Interviewer: The target is a DUF2203 family protein from Bacillaceae, possibly just one domain: MFRKYFGLKEANAVLPDVREEMVHLQHLQHEYKTSYHHLQAVKKGRLQEDTTFKEDIFVLESAIDFMEIQALQLLQQLEAAGIYIKSIEKGIVAFPARLDGKSIFLSWKQGEEYISYYYEWSESMEHRRTIGKTDDD

The starting nanobody, numbered sequentially along its chain, is: QVQLVESGGGLVQAGGSLRLSCAASGIFLFLYFVGWYRQAPGKERELVAGIDNDDSETYYADSVKGRFTISRDNAKNTVYLQMNSLKPEDTAVYYCAASVFPFSPNAYWGQGTQVTVSS

Structure prediction before any mutation:
């Protein structure tokens, strides 16, 4: 089902790297939205086609494409490592894990110091439960 | 590898309904913005409906608002487009696409499914 199941200690150990990658994804998302809006404004503001207009559009489209490729590569690398970005905007990450033989997600939201919550696969993160004592992991 | 497969297209009379499906393998669709695009002969491809990866936002072109509904079933890794009150101008090839950012043409694309609405 999932490529990897995390222990709580293991997930918290990689969290600093994941936190950094989330910030990078959020910067890419912000720059993408800004550039996309700029591109639409340029297209609306120019009814004539000339060489400068085509060059401006090409540069903006190329920058947008590059940001999207970077974001996709980051997501693919995280997914290959078994880590799922549930929301770039809200800063939500899920780590597949097992609790009492059931498959669950360990849940982290940006601003939380450590992973302290979980939810079952069929539930939304809004119904997160606090992780109780674990004896070794 | 990544595959998006559209189904549910066909021939329907004006005023009828169709439900398109986009099933994915190799990726989880809930991690992506998923859009339904259409392209009629001689026209540019246009986004008709989209659903954001956090399930809180949907997007519709003005020409389909109130008639089309996009939805997602994460357990089946599938996105749907319910098309009601179909008109001849809805005739097009419909494509499913999954992208990191909304409205992006840099996406995983399906092969397309034909929708033909007869008057």
């Amino acid at each position: 089902m999932f490529r990897k199941y995390f222990g709580l200690k293991e997930a918290n150990a990689v969290l600093p790297d994941v936190r950094e990658e989330m910030v990078h994804l959020q910067h890419l998302q912000h720059e993408y939205k800004t550039s996309y809006h700029h591109l639409q404004a340029v297209k609306k503001g120019r009814l004539q086609e000339d060489t400068t207009f085509k060059e401006d559009i090409f540069v903006l489209e190329s920058a947008i494409d590059f940001m999207e490729i970077q974001a996709l590569q980051l997501l693919q690398q995280l997914e290959a490592a078994g880590i799922y970005i549930k929301s770039i905007e809200k800063g939500i990450v899920a780590f597949p894990a097992r609790l009492d033989g059931k498959s669950i997600f360990l849940s982290w939201k940006q601003g939380e110091e450590y992973i302290s919550y979980y939810y079952e696969w069929s539930e939304s993160m809004e119904h997160r439960r606090t992780i109780g004592k674990t004896d070794d992991d | 590898q990544v595959q998006l497969v559209e189904s549910g297209g066909g021939l329907v009379q004006a005023g009828g309904s169709l439900r398109l499906s986009c099933a994915a393998s190799g990726i989880f669709l809930f991690l992506y913005f998923v859009g339904w695009y259409r392209q009629a002969p001689g026209k540019e491809r246009e986004l008709v409906a989209g659903i954001d990866n956090d399930d809180s936002e949907t997007y519709y072109a003005d020409s389909v608002k109130g008639r089309f509904t996009i939805s997602r079933d994460n357990a089946k890794n599938t996105v749907y487009l319910q098309m009601n009150s179909l008109k001849p101008e809805d005739t097009a090839v419909y494509y499913c696409a999954a992208s990191v950012f909304p409205f992006s043409p840099n996406a995983y694309w399906g092969q397309g499914t034909q929708v033909t609405v007869s008057s």

Where does it sit?

Designer: CDR3 lies against the target's helices, around Y32, Y36, E68 and L72. CDR1 reaches target E79 and strand residues Y84 and K86, while CDR2 meets K90 in a target loop. Every structure and binding effect here is predicted, not measured.

Interviewer: Take V100A, F103G and S104A in CDR3. The original valine touches target A71, L72 and L75, the phenylalanine meets Y36, and the serine hydrogen-bonds to E68.

Designer: This mutant ranks worse, with no reliable placement on the target. Trimming so much hydrophobic surface probably hurts, though no single mutation can be blamed.

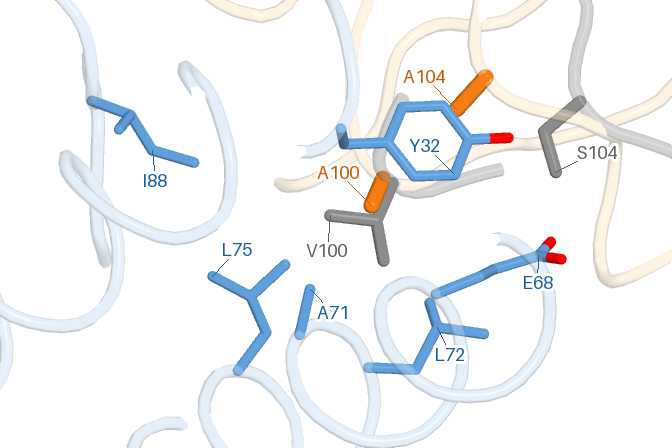
V100A and S104A near target E68, A71, L72 and L75, with old side chains gray, new ones orange and target residues blue. Each close-up shows one of several predicted models, with close polar atoms joined by dashes; the description keeps to bonds found in a majority of the models.

Interviewer: What about F30H with S104D? In CDR1, F30 rests against target K86 and W121.

Designer: The pair is predicted to destabilize the complex, and the binding geometry becomes uncertain. Histidine is more polar than phenylalanine, and aspartate could repel target E68, the serine's former partner.

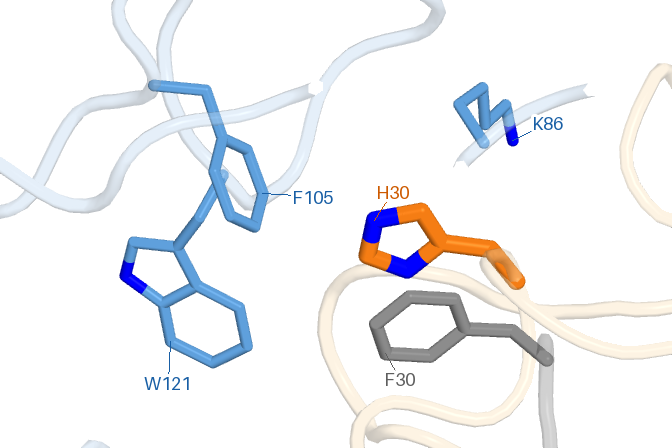
F30H beside target K86, F105 and W121.

Interviewer: Suppose F103G and S104A come with F33G, at a CDR1 position without steady target contact.

Designer: That ranks worse, again without a dependable pose. Glycine leaves no ring for target Y36, and losing binder F33 might unsettle the nanobody's own loops.

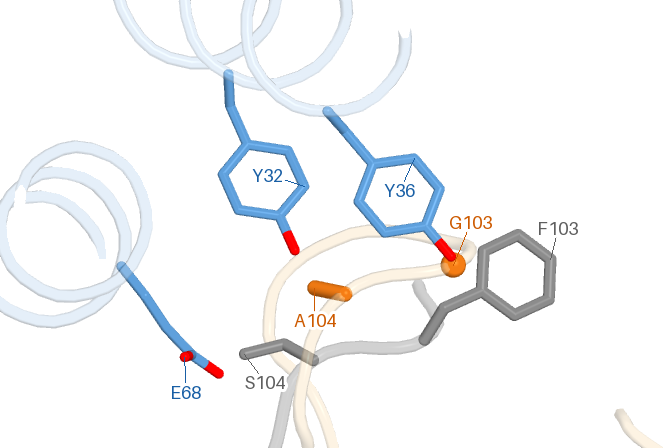
S104A and F103G near target Y32, Y36 and E68.

Interviewer: And F101Y alone? That CDR3 ring nestles among target L28, Q29, Y32, E68 and A71.

Designer: It is expected to reduce affinity, and no convincing arrangement emerges. Only a hydroxyl is added, so I infer that this pocket has little room for it, or no partner to repay burying it.

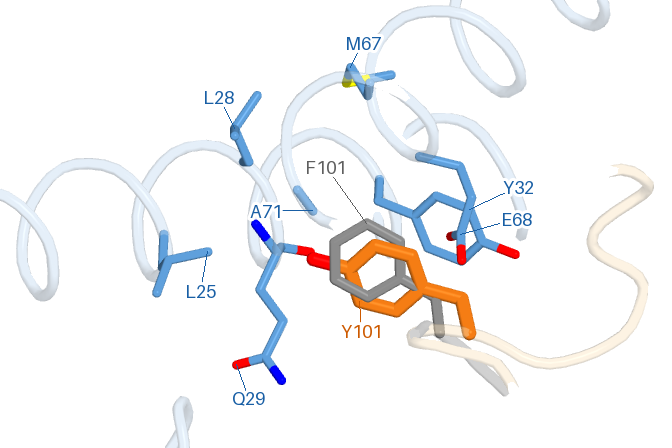
F101Y among target L28, Q29, Y32, E68 and A71.

Interviewer: How about Y32W, F101L and Y108S? Binder Y32 grazes target L72 and E79, F101 occupies that pocket, and CDR3's Y108 touches target L72 and hydrogen-bonds to Q76.

Designer: The mutant ranks worse and cannot be placed with confidence. Leucine may fill the pocket poorly and serine lacks tyrosine's reach, but the three effects are inseparable.

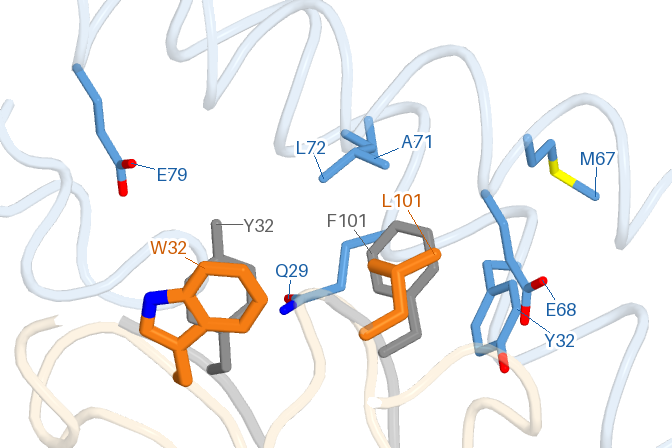
F101L and Y32W near target Q29, Y32, A71, L72 and E79.

Interviewer: Consider L31R with S104A. The CDR1 leucine lies against target E79 and Y84, and the serine bonds to E68.

Designer: Together they are predicted to stabilize the complex greatly, and this becomes the parent sequence. R31 forms a salt bridge with target E79 and touches L75, while A104 rests on target E68. Binder F30 also gains target Y84, and framework N74 reaches target S122. Charge pairing plausibly helps, and the serine's hydrogen bond appears dispensable.

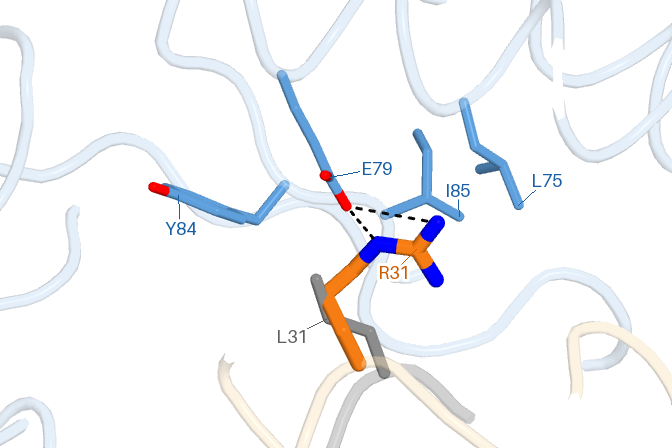
L31R near target L75, E79, Y84 and I85.

Interviewer: Then R31S, replacing the arginine that meets target L75 and E79?

Designer: It ranks far better still and becomes the parent sequence. S31 hydrogen-bonds to the backbone of target I85. Binder Y32 now lies on target L75 and hydrogen-bonds to E79, and binder N53 gains target K86, although V100 loses target L75. A small polar residue seems to suit the strand's edge while leaving room for the neighboring tyrosine.

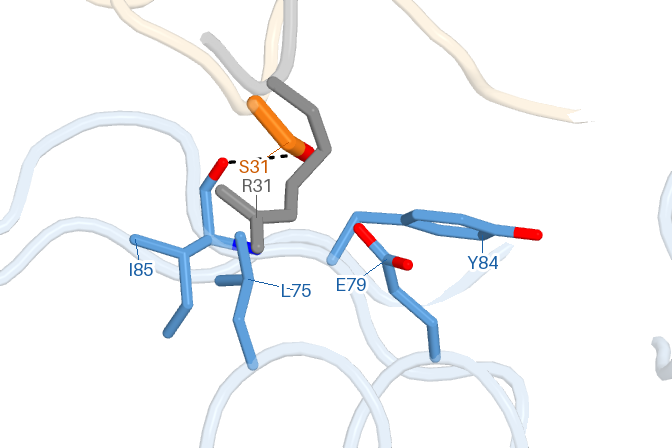
R31S near target L75, E79, Y84 and I85.

Interviewer: What does F30I do? The ring now touches target F2, Y84, K86, F105 and W121.

Designer: It is expected to reduce affinity. Isoleucine keeps target Y84, K86 and F105 but misses F2 and W121, and binder N74 leaves target S122. New CDR2 contacts along the strand don't compensate. This aromatic patch probably prefers a broad, hydrophobic ring.

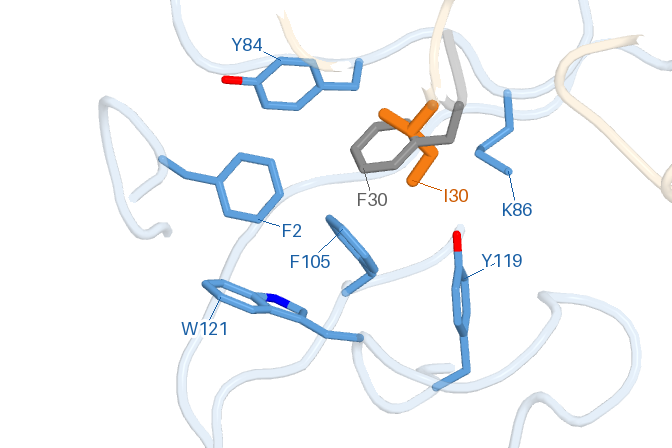
F30I among target F2, Y84, K86, F105 and W121.

Interviewer: Take V100T, N106L and Y108D in CDR3. The valine touches target A71 and L72, while the asparagine and tyrosine hydrogen-bond to E68 and Q76, respectively.

Designer: These are predicted to destabilize the complex severely. T100 touches target A71 and L75, L106 settles on target L72, and D108 has no steady partner. Both hydrogen bonds vanish, as does S31's bond to target I85. Despite new CDR2 bonds, those losses likely dominate.

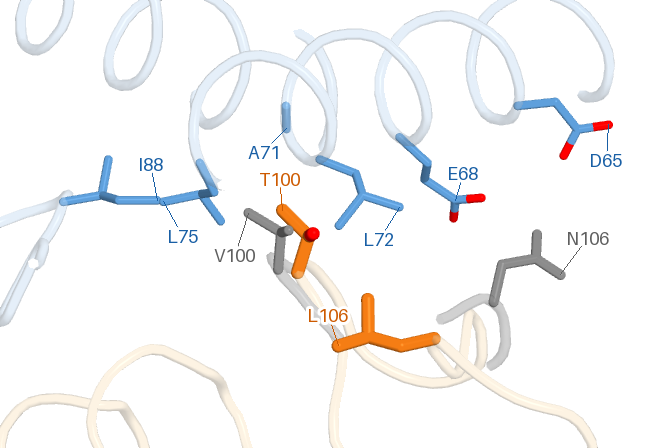
V100T and N106L near target E68, A71, L72 and L75.

Interviewer: And N53F, A104Y and N106W? In CDR2, N53 touches target K86 and S87; the other two meet E68.

Designer: The ranking is essentially unchanged, so the parent sequence stays. F53 spreads across target I85 through I88. Y104 lies against target Y32, I64, D65 and E68, hydrogen-bonding to Y32 and D65. However, W106 only brushes target D65, and binder F30 loses target W121. Gains and losses may cancel.

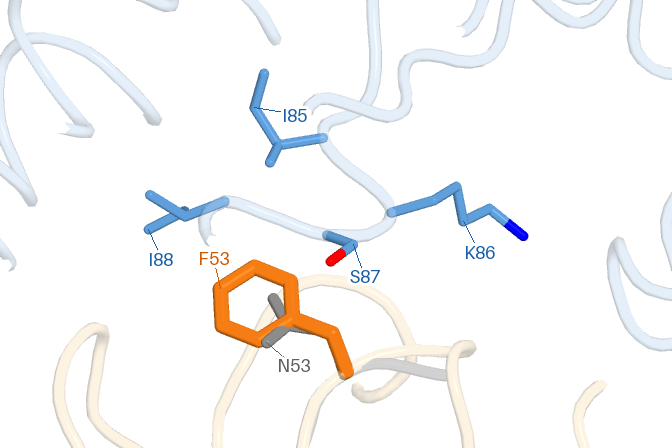
N53F beside target I85, K86, S87 and I88.

Interviewer: What of F28V, F101H and P102M? CDR1's F28 touches target F2 and Y84, F101 fills the helical pocket, and P102's backbone hydrogen-bonds to target Y32.

Designer: This mutant ranks far worse, with no trustworthy pose. It removes a ring, makes another polar and gives up proline's rigidity; any of these could matter.

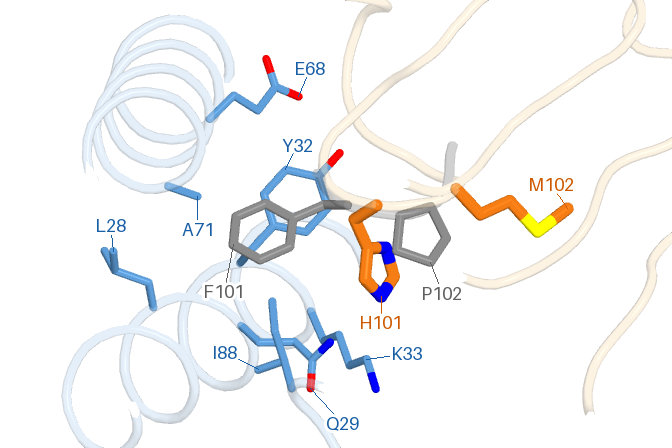
F101H and P102M near target L28, Q29, Y32, E68 and A71.

Interviewer: Now F28Y, S56D and F103L. F28 meets target F2 and Y84, CDR2's S56 skims K90, and F103 touches Y36.

Designer: Predicted affinity is about the same, and the mutations aren't kept. Y28 retains both contacts and hydrogen-bonds to target M1's backbone, L103 still touches target Y36, and D56 finds no steady partner. The backbones of binder V100 and F101 bond to target E68, while N106 lets go. Conservative swaps seem tolerated at 28 and 103.

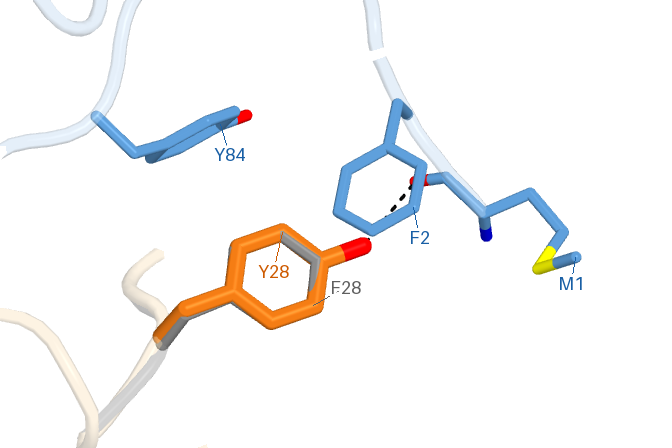
F28Y beside target M1, F2 and Y84.

Interviewer: How do S31N and Y32F fare? The serine bonds to target I85's backbone; the tyrosine touches target L75 and bonds to E79.

Designer: They are expected to reduce affinity sharply. N31 keeps the backbone bond and touches target Y84, but F32 retains only target L75. Binder F30 and N74 lose target W121 and S122, respectively. The missing hydroxyl may be responsible, or the bulkier asparagine may shift the loop.

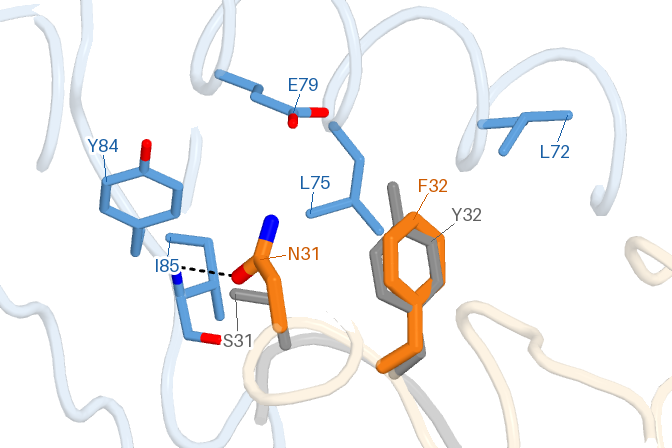
S31N and Y32F near target L75, E79, Y84 and I85.

Interviewer: Suppose S31N comes with F28H and P102V, whose original residues meet target F2 and Y84, and target Y32, respectively.

Designer: That ranks far worse. H28 keeps its neighbors and hydrogen-bonds to target Y84, but N31 switches from target I85 to E79, and V102 hardly reaches target Y32. Contacts with target W121 and S122 disappear, as does binder N106's bond to target E68. Asparagine at 31 is suspect, though never tested alone.

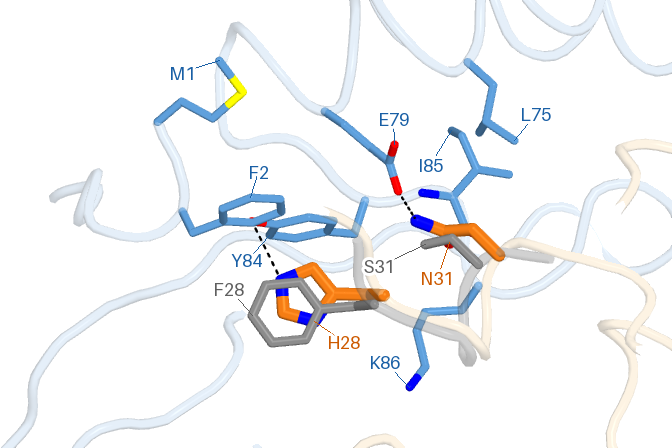
F28H and S31N near target F2, E79, Y84 and I85.

Interviewer: What about N53D, P105T and N106H? N53 touches target K86 and S87, CDR3's P105 has no steady partner, and N106 bonds to target E68.

Designer: They are predicted to stabilize the complex, giving a new parent sequence. D53 keeps both contacts, and its charge may suit target K86. The backbones of T105 and H106 hydrogen-bond to target E68, and H106 also lies against target E68, I69 and L72. Binder V100 regains target L75, while F101 loses target E68. Replacing proline frees a backbone NH, which may help, but the credit belongs to the set.

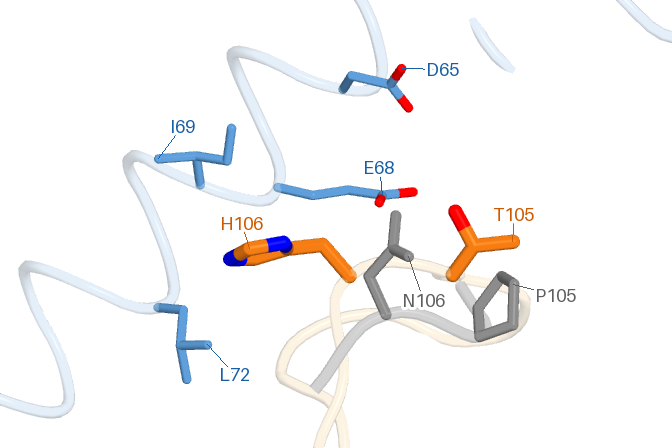
N106H and P105T near target D65, E68, I69 and L72.

Interviewer: Which design comes out best overall?

Designer: That one, carrying L31S, N53D, S104A, P105T and N106H. It ranks far better than the start, with a confidently predicted interface: QVQLVESGGGLVQAGGSLRLSCAASGIFLFSYFVGWYRQAPGKERELVAGIDDDDSETYYADSVKGRFTISRDNAKNTVYLQMNSLKPEDTAVYYCAASVFPFATHAYWGQGTQVTVSS

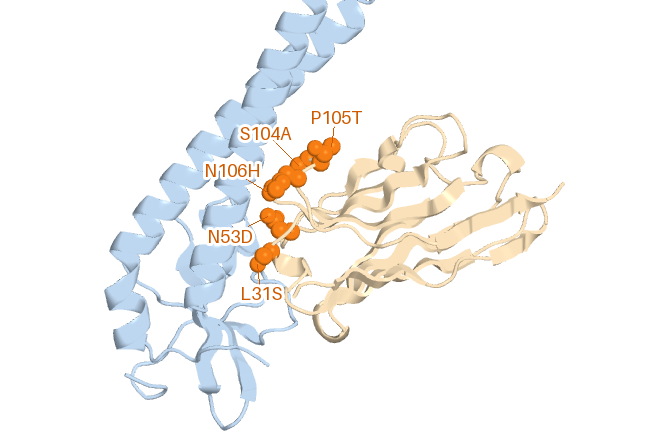
The whole final complex, with the target pale blue, the binder pale orange and side chains that differ from the start as orange spheres.

Interviewer: So what does this target want?

Designer: On the helices, the predictions favor binder F101 in the pocket by target L28 and A71, flanked by hydrophobic V100, P102 and phenylalanine or perhaps leucine at 103. They favor CDR3 backbone hydrogen bonds to target E68, with binder H106 and Y108 covering target L72.

Toward the strand, they favor aromatic rings at binder 28 and 30, a small serine at 31 bonding to target I85's backbone, and tyrosine at 32 reaching target E79. In CDR2, acidic D54 and D55 pair with target K86 and K90.

They disfavor tyrosine at binder 101 and isoleucine at 30. With less certainty, since these came in combinations, avoid asparagine at 31, losing the tyrosines at 32 or 108, and stripping CDR3 of its hydrophobic side chains.